Designing a nanobody against a HicB family antitoxin

A phenylalanine on a helix is the most distinctive residue of this site on the target, a HicB family antitoxin of a type II toxin-antitoxin system from Planctomycetota. The same helix carries a histidine and an aspartate, and a short strand runs nearby.

Target sequence: MRRYGVVLEPTRTGFSAYVPDLPGCVSAGKTRRQTLSLIKGAIRFHIEGMEKDGTPVPEPTSICETVEV

Starting nanobody: QVQLVESGGGSVQAGGSLRLSCAASGTISSISTYGWFRQAPGKEREGVAALLVSADFVYYADSVKGRFTVSLDNAKNTVYLQMNSLKPEDTALYYCAARDGGNYVFIPRNYFDYWGQGTQVTVSA

Backbone model:
Amino acid sequence: MRRYGVVLEPTRTGFSAYVPDLPGCVSAGKTRRQTLSLIKGAIRFHIEGMEKDGTPVPEPTSICETVEV
Amino acid sequence: QVQLVESGGGSVQAGGSLRLSCAASGTISSISTYGWFRQAPGKEREGVAALLVSADFVYYADSVKGRFTVSLDNAKNTVYLQMNSLKPEDTALYYCAARDGGNYVFIPRNYFDYWGQGTQVTVSA
């Protein structure tokens, strides 16, 4: 089981999500919960495509931190 | 079954504009996502933009953001890619793609079920 970081961004009609360690892997939905559910499927398809092509699957190495300012 | 037919390709000088069309026919009522892809000689096919029909949301690759616009004309069942401020690096064979069902915007080529044959765009310096 791999754990990829996911970034959600608000959109005009809901949310979009992208995966820093998998460029081009995105989803969009009407709610935060739906968008997170969709990005799980998107990650799976993205990895399967890379495996079929023989492309090395990137490790989930991105870290998101918060700092007080 | 879904058929996709691209048109509107051609040659243009850098800085110019082109509008690509993708006419969709067949059992199209359940299409959730339209995608535009391109492939330059010697390169892998890359995602350019994707339209999630029900969410009124369009994803653009960073390389085209602000220059390309996707729209859908439901009366004509046609998806458009308006390409402005074209650069020589935009030279490629452009493909329209469609996904039946699902609710994501997803660029990898293995997500899309249907593909057109492509239309050539050539941008000269």

Every structure and binding outcome described here is computed, and none is measured. Residues are numbered sequentially along each chain, without an antibody numbering scheme. Each step edits the parent sequence, the best binder so far. The first parent has no reliably predicted position on the target.

1. Asn103 to Glu and Tyr111 to Phe, both in the binder's CDR3 loop, leave computed binding about the same. The model now places Glu103 against target Leu38 and Phe111 against target Phe45, but these contacts bring no clear advantage, and the parent stays.

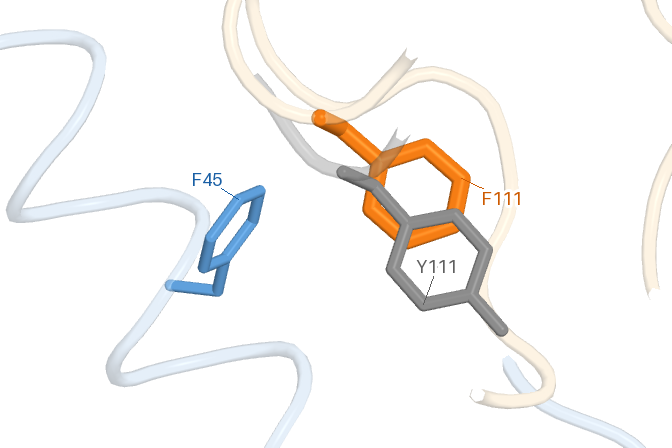
Tyr111 to Phe beside target Phe45, with the old side chain gray, the new one orange and the target blue. Dashes in these pictures mark polar contacts in a single prediction; some don't hold up in repeat predictions, and the text doesn't count them.

2. Ile107 to Met and Asn110 to Gly, also in CDR3, have no appreciable predicted effect. Neither this variant nor its parent is placed with confidence, so there are no contacts to interpret. Both edits are dropped.

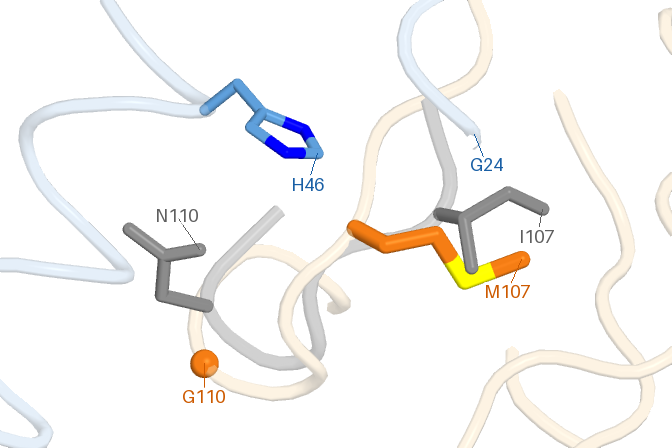
Ile107 to Met and Asn110 to Gly near target Gly24 and His46, with the old binder overlaid on the new pose.

3. With Asn103 to Glu and Phe106 to Val, the design ranks better. The previously unplaced loop now rests Glu103 against target Leu38 and Val106 against target Ala42 and His46. Compact valine may fit against the helix more easily than a phenyl ring, although neither edit is tested alone. Both are carried forward.

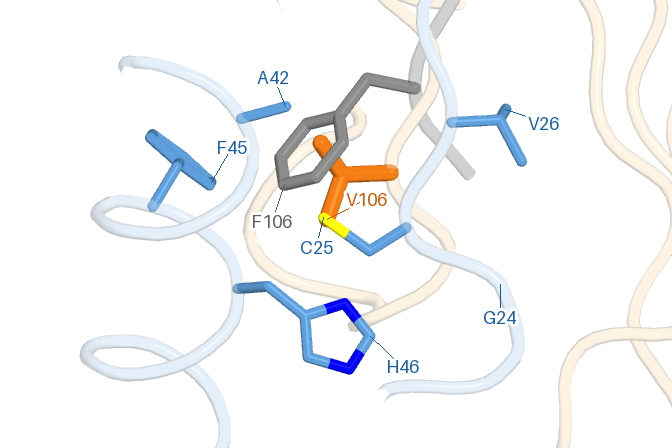
Phe106 to Val among target Val26, Ala42, Phe45 and His46.

4. Asp100 to Leu and Pro108 to Arg, in CDR3, give a design predicted to bind more tightly. Position 108 has no consistent target contact before or after. Arg108 keeps proline's contact with target His46, adds a hydrogen bond to the backbone of target Gly49, and forms a salt bridge with target Asp53. Binder Asn110 also reaches target Phe45. The long, positive arginine is a plausible cause, but leucine may contribute indirectly. Both edits join the parent sequence.

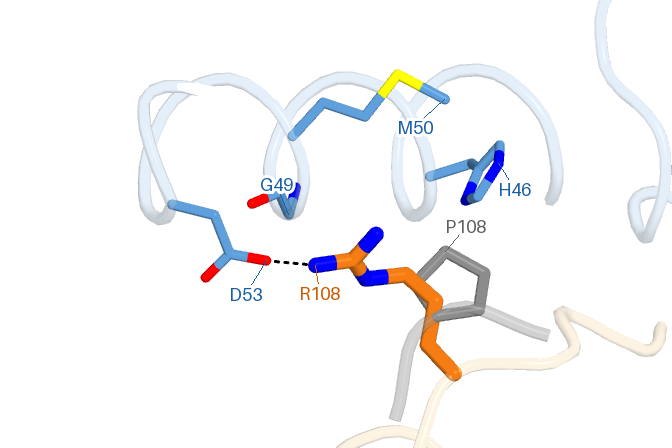
Pro108 to Arg beside target His46, Gly49, Met50 and Asp53.

5. Val105 to Arg sends computed binding sharply down. Either CDR3 residue touches target Val26 and hydrogen-bonds with it, backbone to backbone. Elsewhere, binder Leu52 gains contact with Val26 as binder Phe57 loses it, and binder Arg108 and Asn110 lose some packing against the helix. A long, charged side chain probably fits poorly beside the nonpolar valine. The edit is discarded.

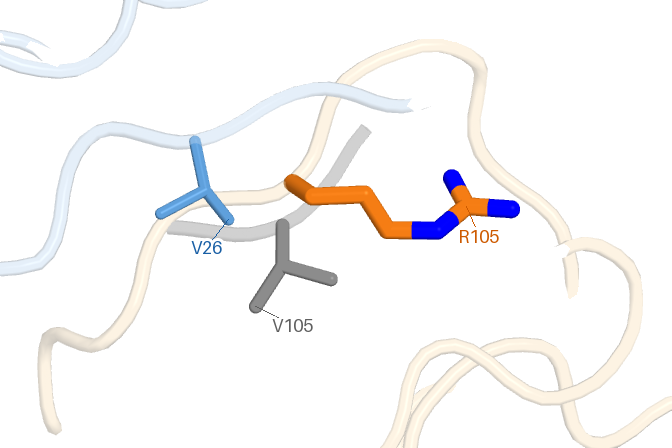
Val105 to Arg beside target Val26.

6. The predicted effect of Tyr104 to Ala with Tyr111 to Phe is negative. Tyr104 spans target Ser27 on the strand and Gly41 and Ala42 on the helix, whereas alanine reaches only Ser27. Phe111 still meets target Phe45. Losing the bridging ring is the likelier cause, though the edits are not separated. The parent is retained.

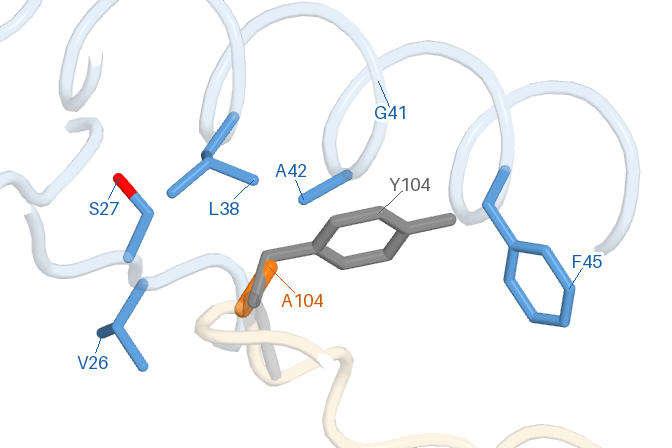
Tyr104 to Ala among target Ser27, Gly41, Ala42 and Phe45.

7. Combining Tyr59 to Leu with Val105 to Arg ranks far worse. In the parent, Tyr59 of CDR2 touches target Gly24 and Val26 and hydrogen-bonds to the Gly24 backbone, while Val105 pairs with the target strand. The variant cannot be placed reliably and is set aside. Arg105 alone causes a large predicted loss, so the leucine's share is unknown.

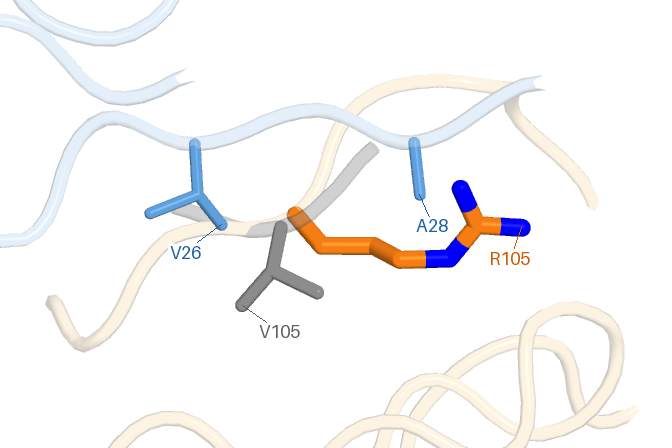
Val105 to Arg near target Val26 and Ala28.

8. Tyr59 to Ala leaves computed binding essentially unchanged. Alanine still touches target Val26 but gives up the contact and hydrogen bond with target Gly24, and binder Val105 loses its packing against Val26. The tyrosine's ring and hydroxyl therefore appear dispensable. With nothing gained, the parent stays.

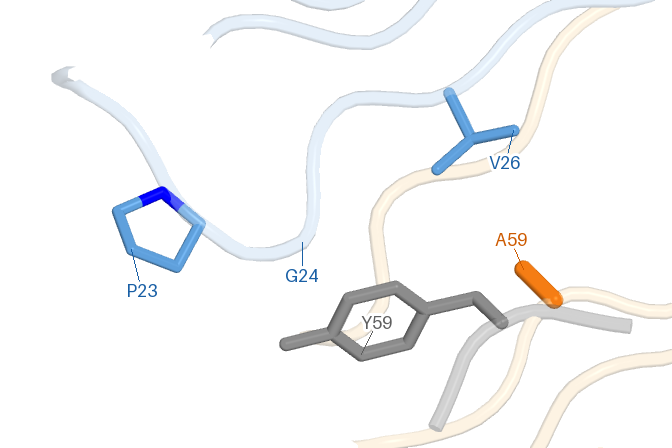
Tyr59 to Ala beside target Pro23, Gly24 and Val26.

9. After Tyr59 to Phe and Arg108 to Phe, the nanobody is predicted to bind more weakly. Phe59 keeps its packing but lacks the hydrogen bond to target Gly24. Phe108 lies against target Gly49 and Asp53, without arginine's hydrogen bond, salt bridge or contact with target His46. Binder Arg109 pairs with Asp53 instead. Since position 59 tolerates alanine, losing Arg108 probably explains the decline. Neither edit is kept.

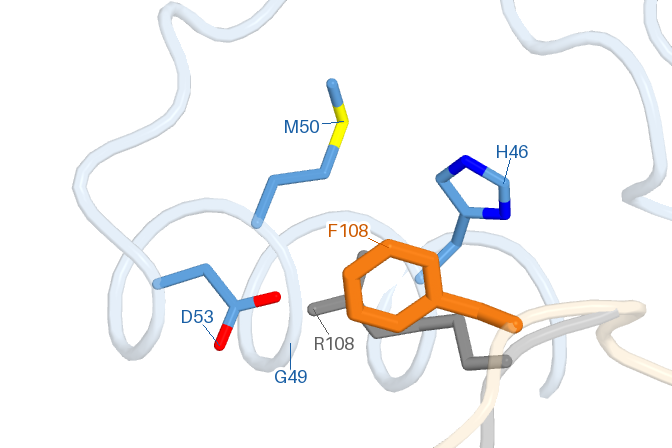
Arg108 to Phe beside target His46, Gly49, Met50 and Asp53.

10. Leu52 to Lys with Tyr111 to Thr has a strongly negative predicted effect. Leu52, in CDR2, rests against target Ala28, which lysine only grazes. Thr111 still meets target Phe45, but binder Arg108 lets go of target Gly49, whose backbone bonds to binder Asn110 instead. Either a charge beside nonpolar alanine or the loss of an aromatic ring could be responsible. The parent stands.

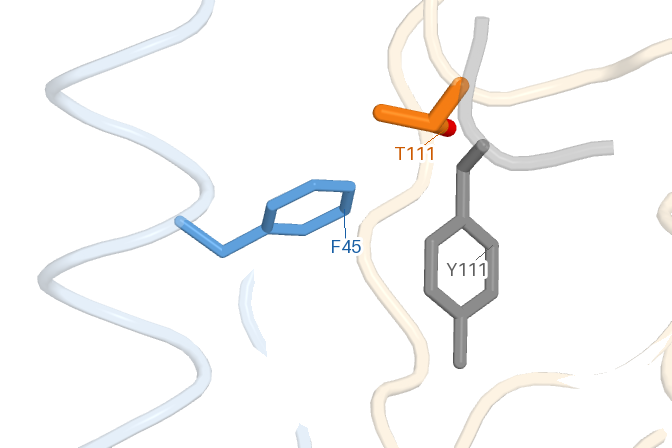
Tyr111 to Thr beside target Phe45.

11. Tyr111 to Glu ranks far worse. Glutamate still contacts target Phe45, although binder Asn110 no longer does. A carboxylate is presumably a poor substitute for tyrosine's broad ring against a hydrophobic partner: a contact can persist while its chemistry deteriorates. Tyr111 stays.

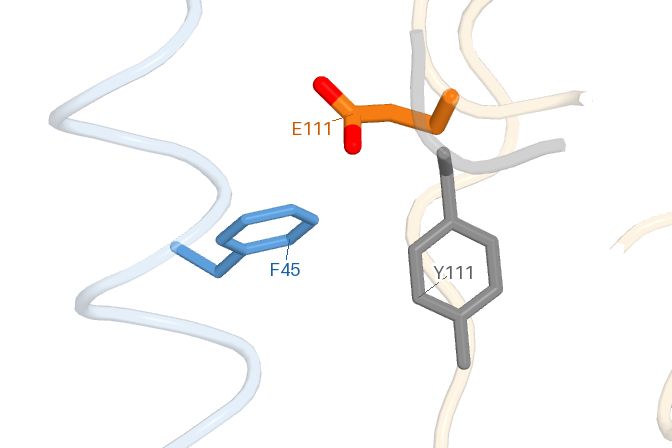
Tyr111 to Glu beside target Phe45.

12. With Phe57 to Glu, in CDR2, computed binding holds about level. Phenylalanine touches target Ser16 and Val26, while glutamate keeps only Ser16. Binder Tyr59 also loses its hydrogen bond, and binder Val105 its packing against Val26. These interactions seem to contribute little, and the parent is unchanged.

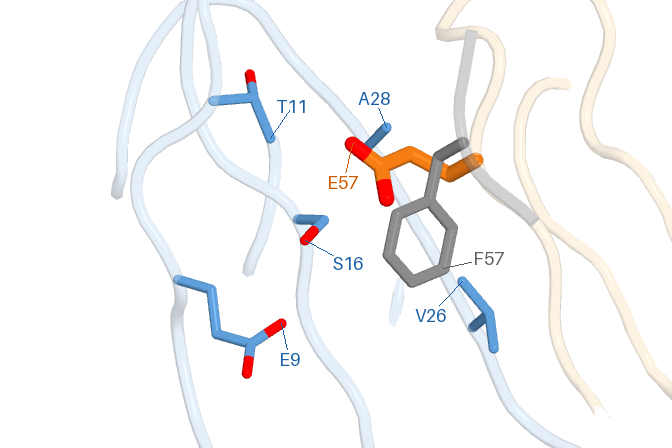
Phe57 to Glu near target Ser16, Val26 and Ala28.

13. The predicted effect of Glu103 to Leu is roughly neutral. Both side chains lie against target Leu38, but only glutamate hydrogen-bonds to target Gln34. That bond may be worth little, or leucine's nonpolar contact may offset its loss. The parent keeps Glu103.

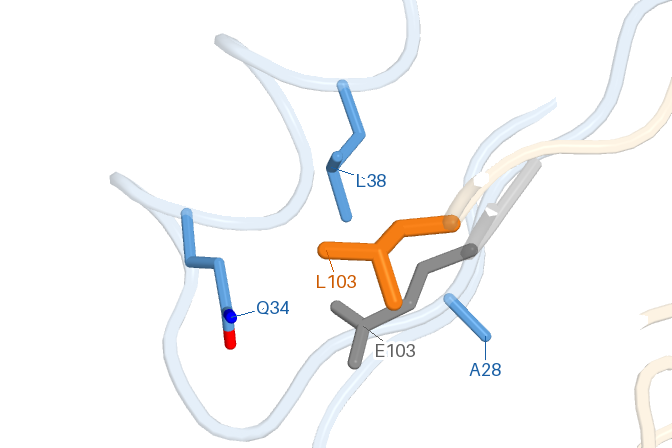
Glu103 to Leu near target Ala28, Gln34 and Leu38.

14. Ile107 to Met is predicted to make the nanobody bind much more tightly. Both residues touch target Gly24 and share a backbone hydrogen bond with it, while binder Tyr59, Arg108 and Asn110 lose some interactions. The contacts do not explain the gain, though unbranched, flexible methionine may settle more comfortably against glycine. In step 2, the poorly placed parent or the accompanying Gly110 may have hidden this benefit. Met107 enters the parent sequence.

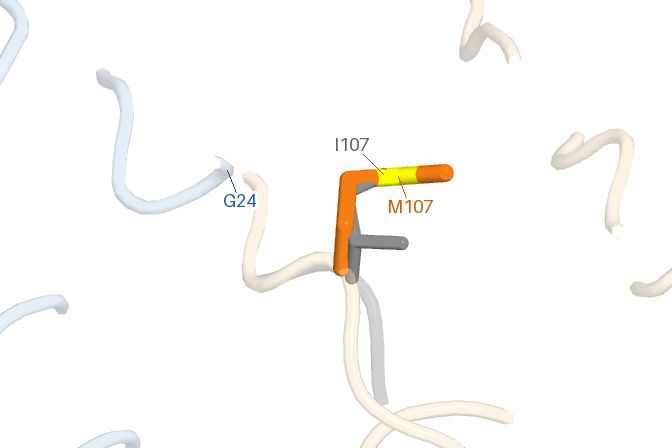
Ile107 to Met beside target Gly24.

15. Computed binding goes down with Tyr34 to Val and Tyr111 to Phe. Position 34, in CDR1, has no stable target contact in either form. Phe111 keeps tyrosine's contact with target Phe45, but binder Tyr104 loses its own contact with that ring. Tyr34 may support the binding loop, or the Tyr111 hydroxyl may matter. Both edits are dropped.

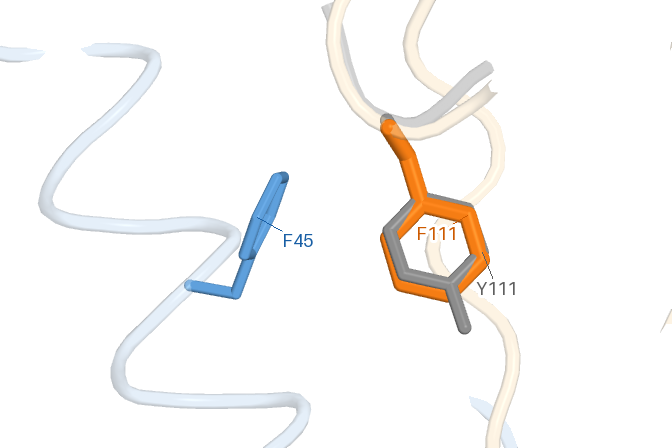
Tyr111 to Phe beside target Phe45.

16. Ser30 to Gly with Asn110 to Gly ranks worse. Neither residue at position 30, in CDR1, consistently meets the target. Asn110 brushes target Phe45 and Gly49, glycine brushes only Phe45, and binder Tyr104 again loses contact with that ring. The glycines may loosen their loops, but their effects cannot be separated. The parent is kept.

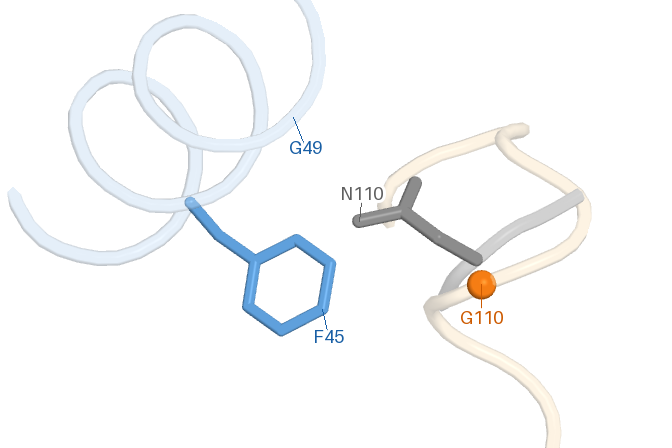
Asn110 to Gly near target Phe45 and Gly49.

The best design comes from step 14 and carries Asp100 to Leu, Asn103 to Glu, Phe106 to Val, Ile107 to Met and Pro108 to Arg. It ranks far better than the start, and its interface is predicted with confidence.

Final nanobody: QVQLVESGGGSVQAGGSLRLSCAASGTISSISTYGWFRQAPGKEREGVAALLVSADFVYYADSVKGRFTVSLDNAKNTVYLQMNSLKPEDTALYYCAARLGGEYVVMRRNYFDYWGQGTQVTVSA

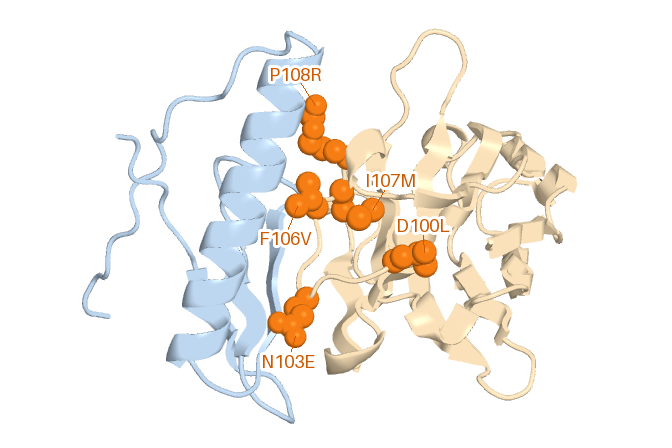
The final complex, with the target pale blue, the binder pale orange and side chains that differ from the start as orange spheres.

Against this target, the predictions favor a CDR3 that engages both strand and helix. Binder Val105 and Met107 make backbone hydrogen bonds to target Val26 and Gly24, with methionine strongly preferred to isoleucine at 107. Around target Ala42 and Phe45, the favored binder has tyrosines at 104 and 111 and a compact valine at 106, while arginine at 108 reaches target Gly49 and Asp53. The evidence for 104, 106 and 108 comes from paired edits. Binder positions 57, 59 and 103 are more tolerant.

The predictions argue most clearly against arginine at binder position 105 and glutamate at 111, both charges beside hydrophobic target residues. Less directly, they favor keeping binder Leu52 and Tyr34 and avoiding glycine at positions 30 and 110.